# Designing a minibinder against a kinesin light chain

Our target is a kinesin light chain from Pleosporales, possibly just one domain of it.

Target sequence: MANLASTYRNQGRLKESEELEVQVMETSKRVLTNEHPDTLTSMANLAFTLQSQARHEEALALMERCFQLRELVLGKQHPNTQSSLNTLSDWRAECE

Starting binder: SNRNLAAAFKSLLKTFGYPDDPPEEILKKMKEKMKAIIEKNVKDEAERARLLKAIDEKLDAAFEANKDKFESGLKPGAVTELIVLQAAIALN

Computed backbone of the complex, before any changes:
Amino acid sequence: MANLASTYRNQGRLKESEELEVQVMETSKRVLTNEHPDTLTSMANLAFTLQSQARHEEALALMERCFQLRELVLGKQHPNTQSSLNTLSDWRAECE
Amino acid sequence: SNRNLAAAFKSLLKTFGYPDDPPEEILKKMKEKMKAIIEKNVKDEAERARLLKAIDEKLDAAFEANKDKFESGLKPGAVTELIVLQAAIALN
């Protein structure tokens, strides 16, 4: 019971973070392009927030797109590309 | 409380306009405006003090991460929008 109020506040914080992160991603796409490394970072951040909300299919799809663009733009060996790949592997294993 | 702050910060974006200011003056004005919102909306003195310190740190970080974009031909208002949003997320 003591953690119930904290759980409700965390759910509200996650929803607010999602709304702000969507706005960052949309602004970044408009201002920097879809393929800009900062736009790709905003996609990854939103994917993590979706995962924290247990929206696993949406999170996986967004991170998959982020990984594909990171591989194209930054290259296979770039730390951010590897981070996306490792994250996808972890999330796919959770779905099995 | 944090939900009210996020809404107030989003409303600030609609009124933001510093097209001719140097980036450092833009940061100063951002700090003033966001701190005013915290002072108006957060009643608890200890929480208010914590948020006022945190917003300085978060705005400095977001500004440093984006300051090169002020030299890239982008509209300063668009760069400011990214900085405010990133700082607001970091407060959350």

The structures here are computed, and every effect on binding is a prediction drawn from them, not a measurement.

## Trial 1: L82K

Predicted binding after L82K is sharply reduced. The binder's Leu82, in helix 4, rests against the target's Thr27, Ser28 and Leu32. With lysine, no reliable binding position emerges, probably because a charge is costly to bury on this partly greasy patch.

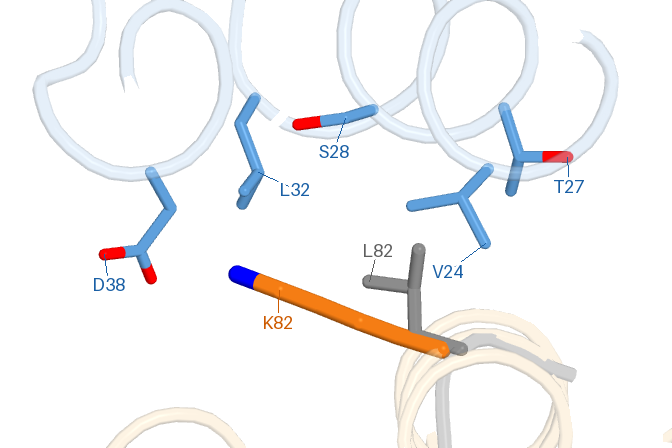
L82K overlaid on the earlier pose near target Thr27, Ser28 and Leu32, with the old side chain gray, the new one orange and target residues blue. Here and below, any dashes link polar atoms that lie close in one sampled model; only those that persist from model to model count as bonds in the text.

## Trial 2: R3Y

What R3Y does to modelled binding is leave it about as it is. The binder's Arg3, in the opening loop, only grazes the target's Glu16, and tyrosine does likewise. We keep the starting design.

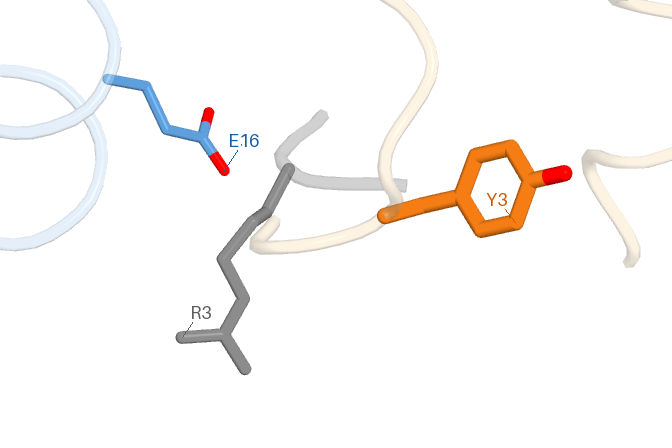
R3Y beside target Glu16.

## Trial 3: L85V

In this model, L85V leaves the binder much worse at binding. Leu85, in helix 4, lies against the target's Gln23 and Val24, and the valine variant has no dependable placement. The shorter side chain may leave the interface underfilled.

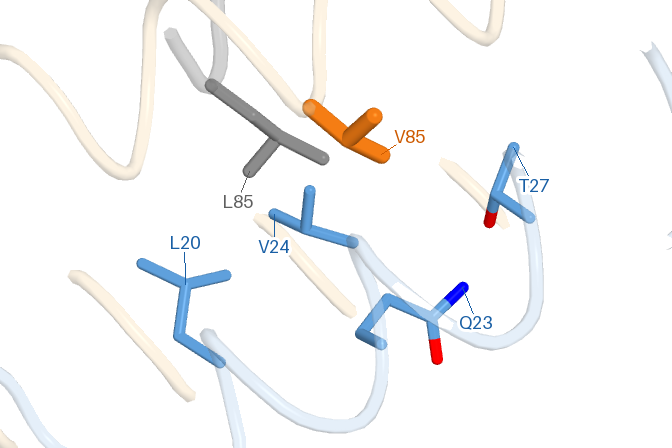
L85V with target Leu20, Gln23, Val24 and Thr27.

## Trial 4: A6N

We try A6N, and predicted binding rises. Ala6, in the binder's first helix, just brushes the target's Glu16 and Leu20. Asparagine settles against Leu20, so the extra reach plausibly helps. This becomes the best design so far.

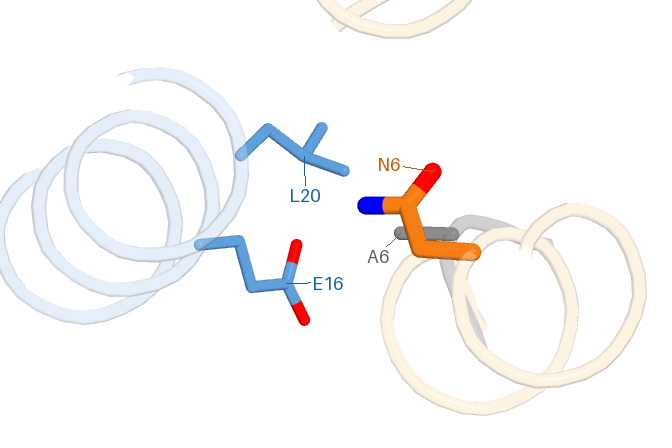
A6N with target Glu16 and Leu20.

## Trial 5: R3Y

On this new background, R3Y makes for a worse predicted binder. The binder's Arg3 now lies against the target's Glu16, with a backbone hydrogen bond between them, whereas tyrosine keeps no lasting contact. The same replacement apparently costs more once there is an interaction to lose.

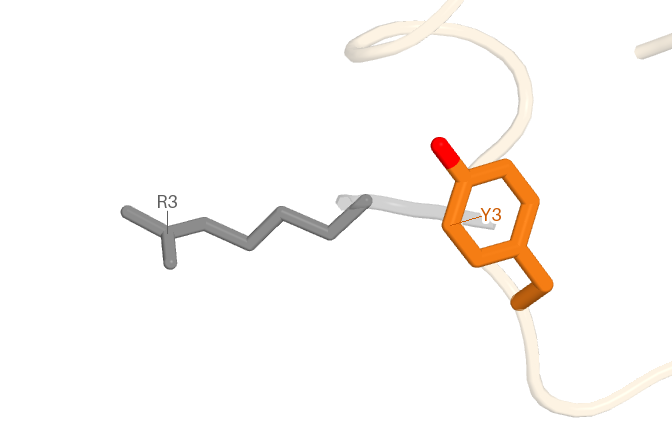
R3Y with the old binder overlaid on the new pose and no target residue close enough to draw.

## Trial 6: R3Y and L85V

Modelled binding after R3Y and L85V together is greatly reduced. The binder's Arg3 had engaged target Glu16, and its Leu85 had covered Gln23 and Val24; now the complex cannot be placed with confidence. That fits the earlier trials, and we keep neither replacement.

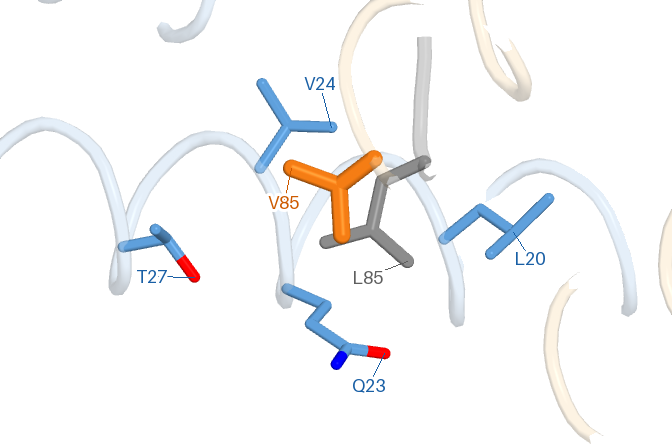
L85V amid target Leu20, Gln23, Val24 and Thr27.

## Trial 7: L85V and I89F

What L85V and I89F do to predicted binding is strengthen it. Val85 keeps the target's Gln23 and Val24 and adds Thr27. One helical turn along, Phe89 covers Leu20, Glu21 and Val24, as isoleucine did. The binder's Leu82 picks up contact with target Leu32, although hydrogen bonds go missing from binder Glu81 to Thr27 and from binder Asn92 to Ser17 and the Arg13 backbone.

Why is valine acceptable now? Perhaps the larger ring compensates for its smaller neighbour, though we never see I89F alone. The pair goes into the best design so far.

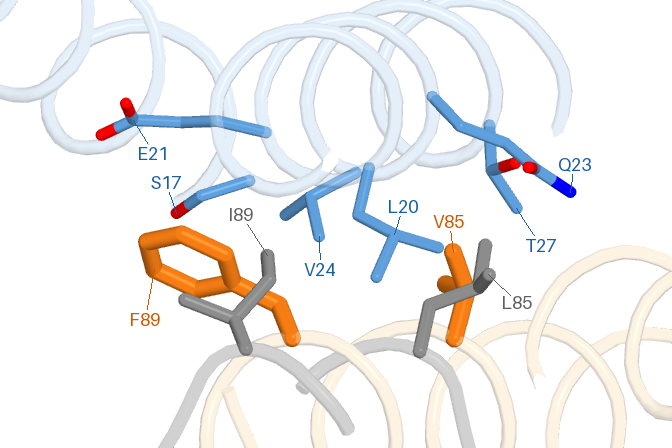
L85V and I89F against target Leu20, Glu21, Gln23, Val24 and Thr27.

## Trial 8: N2E

In this model, N2E leaves the binder no better or worse at binding. Asn2, in the opening loop, skims the target's Glu16, while glutamate makes no steady contact. The binder's Arg3 also loses a salt bridge to Glu16, which suggests that this pairing is dispensable. We keep Asn2.

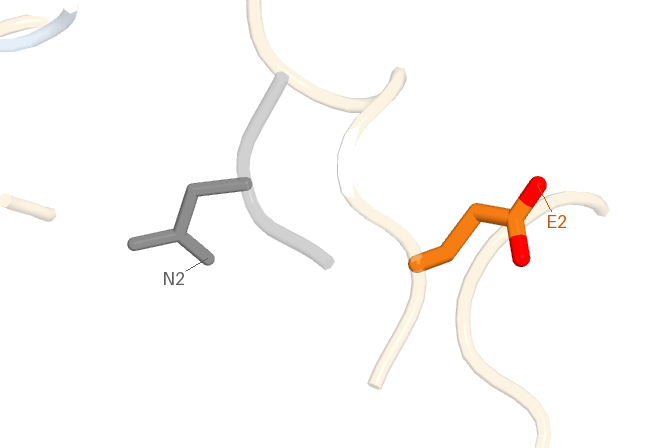
N2E with the old binder overlaid on the new pose and no target residue in range.

## Trial 9: L74A and N92D

We try L74A with N92D, and predicted binding drops steeply. The binder's loop residue Leu74 lightly touches target Val31 and Leu32, and its terminal Asn92 has a backbone hydrogen bond with Arg13. The variant finds no convincing fit. Alanine may remove support from the loop, or aspartate may be unwelcome near the target's glutamates; we cannot separate the two.

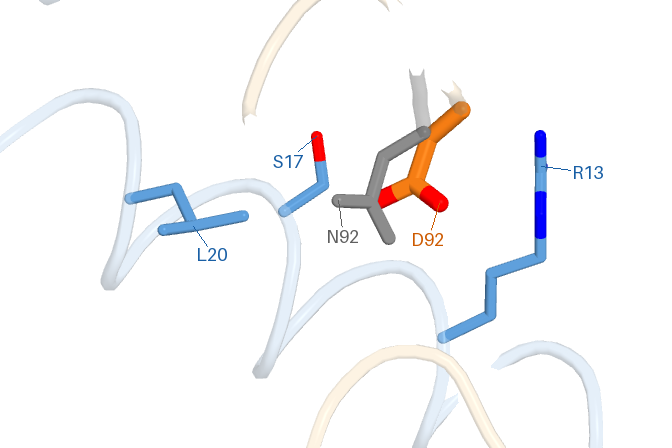
N92D overlaid on the earlier pose, near target Arg13, Ser17 and Leu20.

## Trial 10: A88M and F89I

Against the target, A88M and F89I make for a far worse predicted binder. In helix 4, Met88 presses on the target's Leu20, which alanine hardly reached. Ile89 keeps Leu20 and Glu21 but loses Val24. This fits the idea that Val85 needs a large partner at 89, although methionine could also be crowding the site.

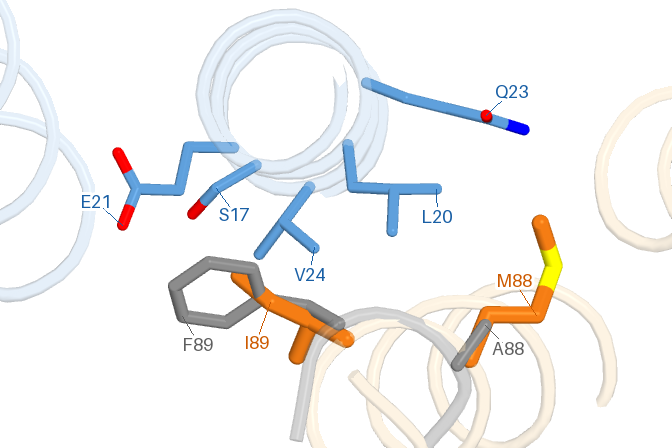
A88M and F89I with target Leu20, Glu21 and Val24.

## Trial 11: R3Y and N92S

Predicted binding after R3Y and N92S is improved. Tyr3 gives up arginine's packing, backbone hydrogen bond and salt bridge with target Glu16. At the binder's other end, Ser92 trades a backbone hydrogen bond with target Arg13 for a close, hydrogen-bonded contact with Ser17. The binder's Gln86 also comes to rest on target Val24.

Serine's small hydroxyl side chain seems the likelier source of the gain, since R3Y has not helped alone, but N92S is not isolated. Both replacements join the best design so far.

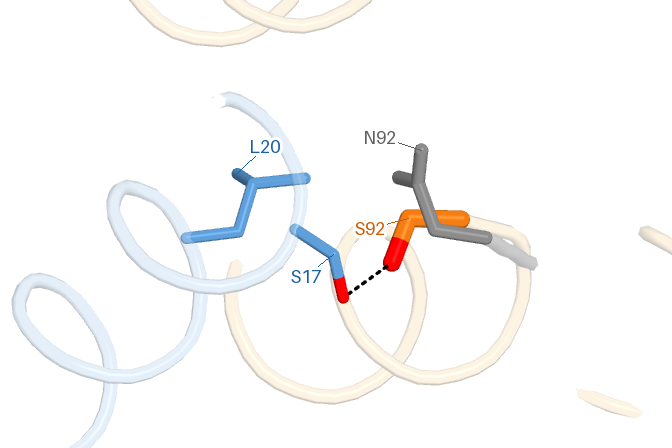
N92S beside target Ser17 and Leu20.

## Trial 12: A78F

What A78F does to modelled binding is weaken it severely. The binder's Ala78, in helix 4, sits directly on the target's Val31. Phenylalanine yields no trustworthy arrangement, presumably because a space suited to a methyl group cannot take a ring.

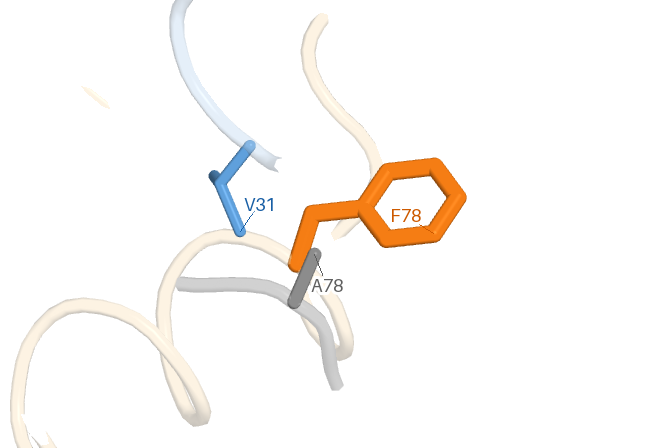
A78F overlaid on the earlier pose, next to target Val31.

## Trial 13: L74W

In this model, L74W leaves the binder far worse at binding. Leu74 is only at the fringe of the target's Val31 and Leu32, yet with tryptophan there is no reliable placement. Such light contacts do not explain the loss; the bulk may disturb the binder's own loop.

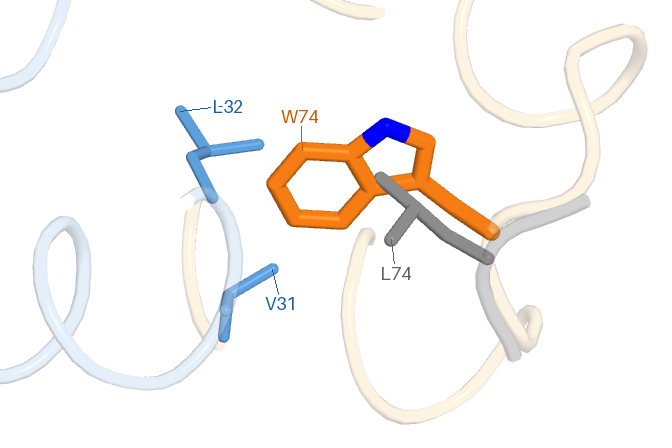
L74W overlaid on the earlier pose, by target Val31 and Leu32.

## Trial 14: N6I and E25K

We try N6I with E25K, and predicted binding holds steady. Ile6 leans on the target's Leu20 just as asparagine does, suggesting that reach matters more here than polarity. Position 25, in the binder's second helix, makes no steady target contact with either charge. Neither replacement is carried forward.

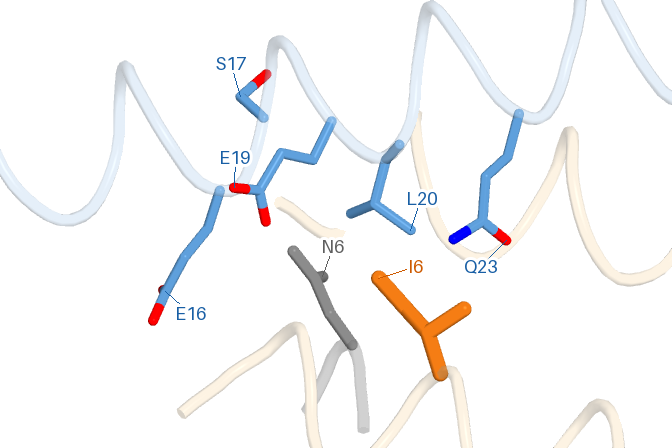
N6I near target Glu16, Leu20 and Gln23.

## Trial 15: S92R

Against the target, S92R makes for a much worse predicted binder. Arginine, like serine, touches and hydrogen-bonds to the target's Ser17, but the binder's Gln86 loses Val24. Those contacts hardly account for so large a drop. The long, charged side chain may shift how the end of helix 4 sits.

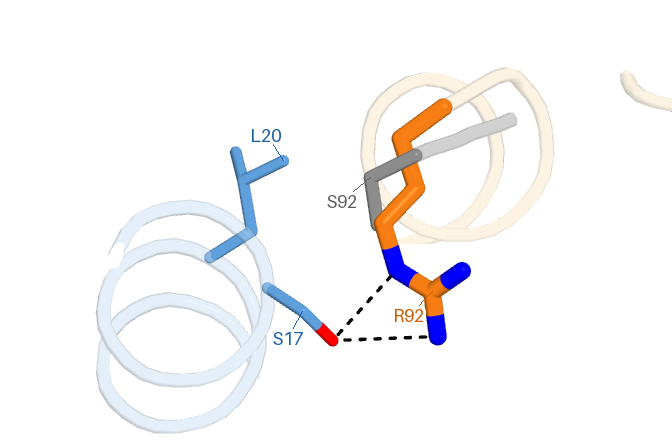
S92R beside target Ser17 and Leu20.

## Trial 16: N2K and K69I

Modelled binding after N2K and K69I is heavily reduced. Asn2 has no regular target contact, but Lys69, in the binder's third helix, lies on target Leu32 and forms a salt bridge with Asp38. The variant has no convincing binding position. Isoleucine cannot make that charge pair, so it is the likelier cause, though it is not tested alone.

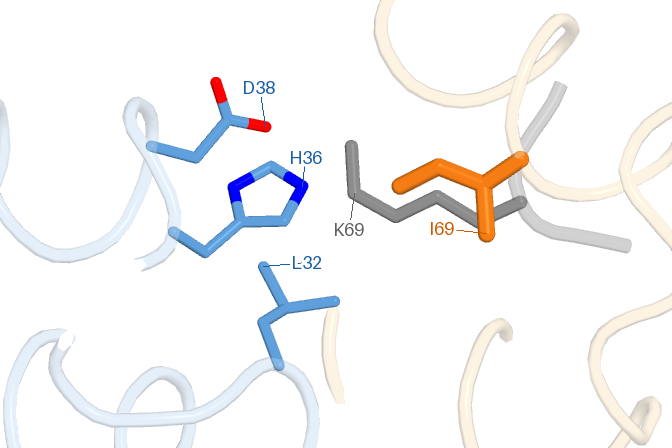
K69I overlaid on the earlier pose, with target Leu32, His36 and Asp38.

## Trial 17: L74I and A88E

What L74I and A88E do to predicted binding is weaken it greatly. Before, the binder's Leu74 brushes target Val31 and Leu32, and Ala88 now rests on Leu20. Afterwards the binder sits differently, and neither new residue keeps a steady contact. A charge against Leu20 is a plausible problem, but the branched isoleucine could also reshape the loop.

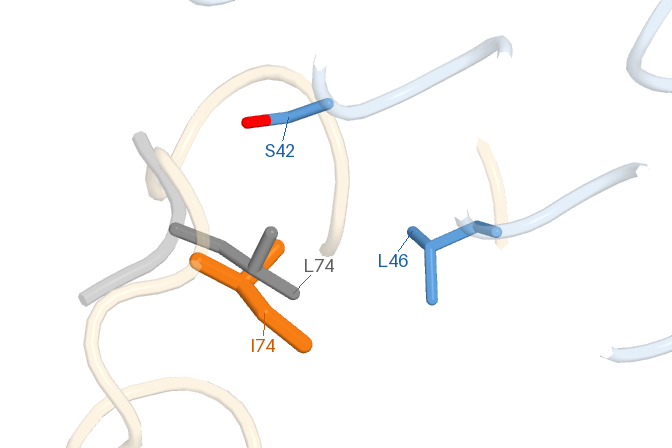
L74I with the old binder overlaid on the new pose, near target Ser42 and Leu46.

## The final design

The best design overall comes from trial 11. It carries R3Y, A6N, L85V, I89F and N92S, and is predicted to bind far better than the start, with a confidently modelled interface.

Final binder: SNYNLNAAFKSLLKTFGYPDDPPEEILKKMKEKMKAIIEKNVKDEAERARLLKAIDEKLDAAFEANKDKFESGLKPGAVTELIVVQAAFALS

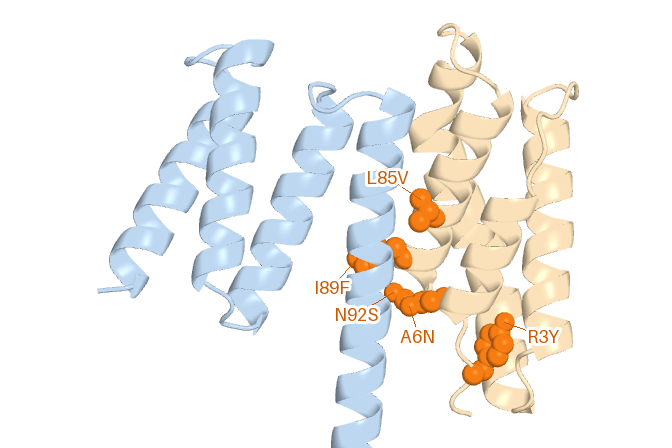
The final complex, with the target pale blue, the binder pale orange and side chains that differ from the start shown as orange spheres.

## What this target wants

The predictions favor a binder whose fourth helix fits closely along the target's helical surface from Ser17 to Leu32. That means small Ala78 against Val31, hydrophobic Leu82 against Thr27, Ser28 and Leu32, and Ala88 against Leu20. In the middle, they favor Val85 paired with aromatic Phe89, with both, and Gln86, meeting the target's Val24.

Polar contacts flank this stretch. The modelled binder pairs Lys69 with target Asp38 and Glu81 with Arg30, while small Ser92 hydrogen-bonds to Ser17. From helix 1, Lys10 rests on target Gln23, and position 6 seems to need enough length to reach Leu20, whether asparagine or isoleucine.

The predictions argue against lysine at 82, a ring at 78, arginine at 92, and valine at 85 without phenylalanine at 89. More tentatively, since most of the evidence comes from paired replacements, they favor leaving Lys69, Leu74 and Ala88 alone.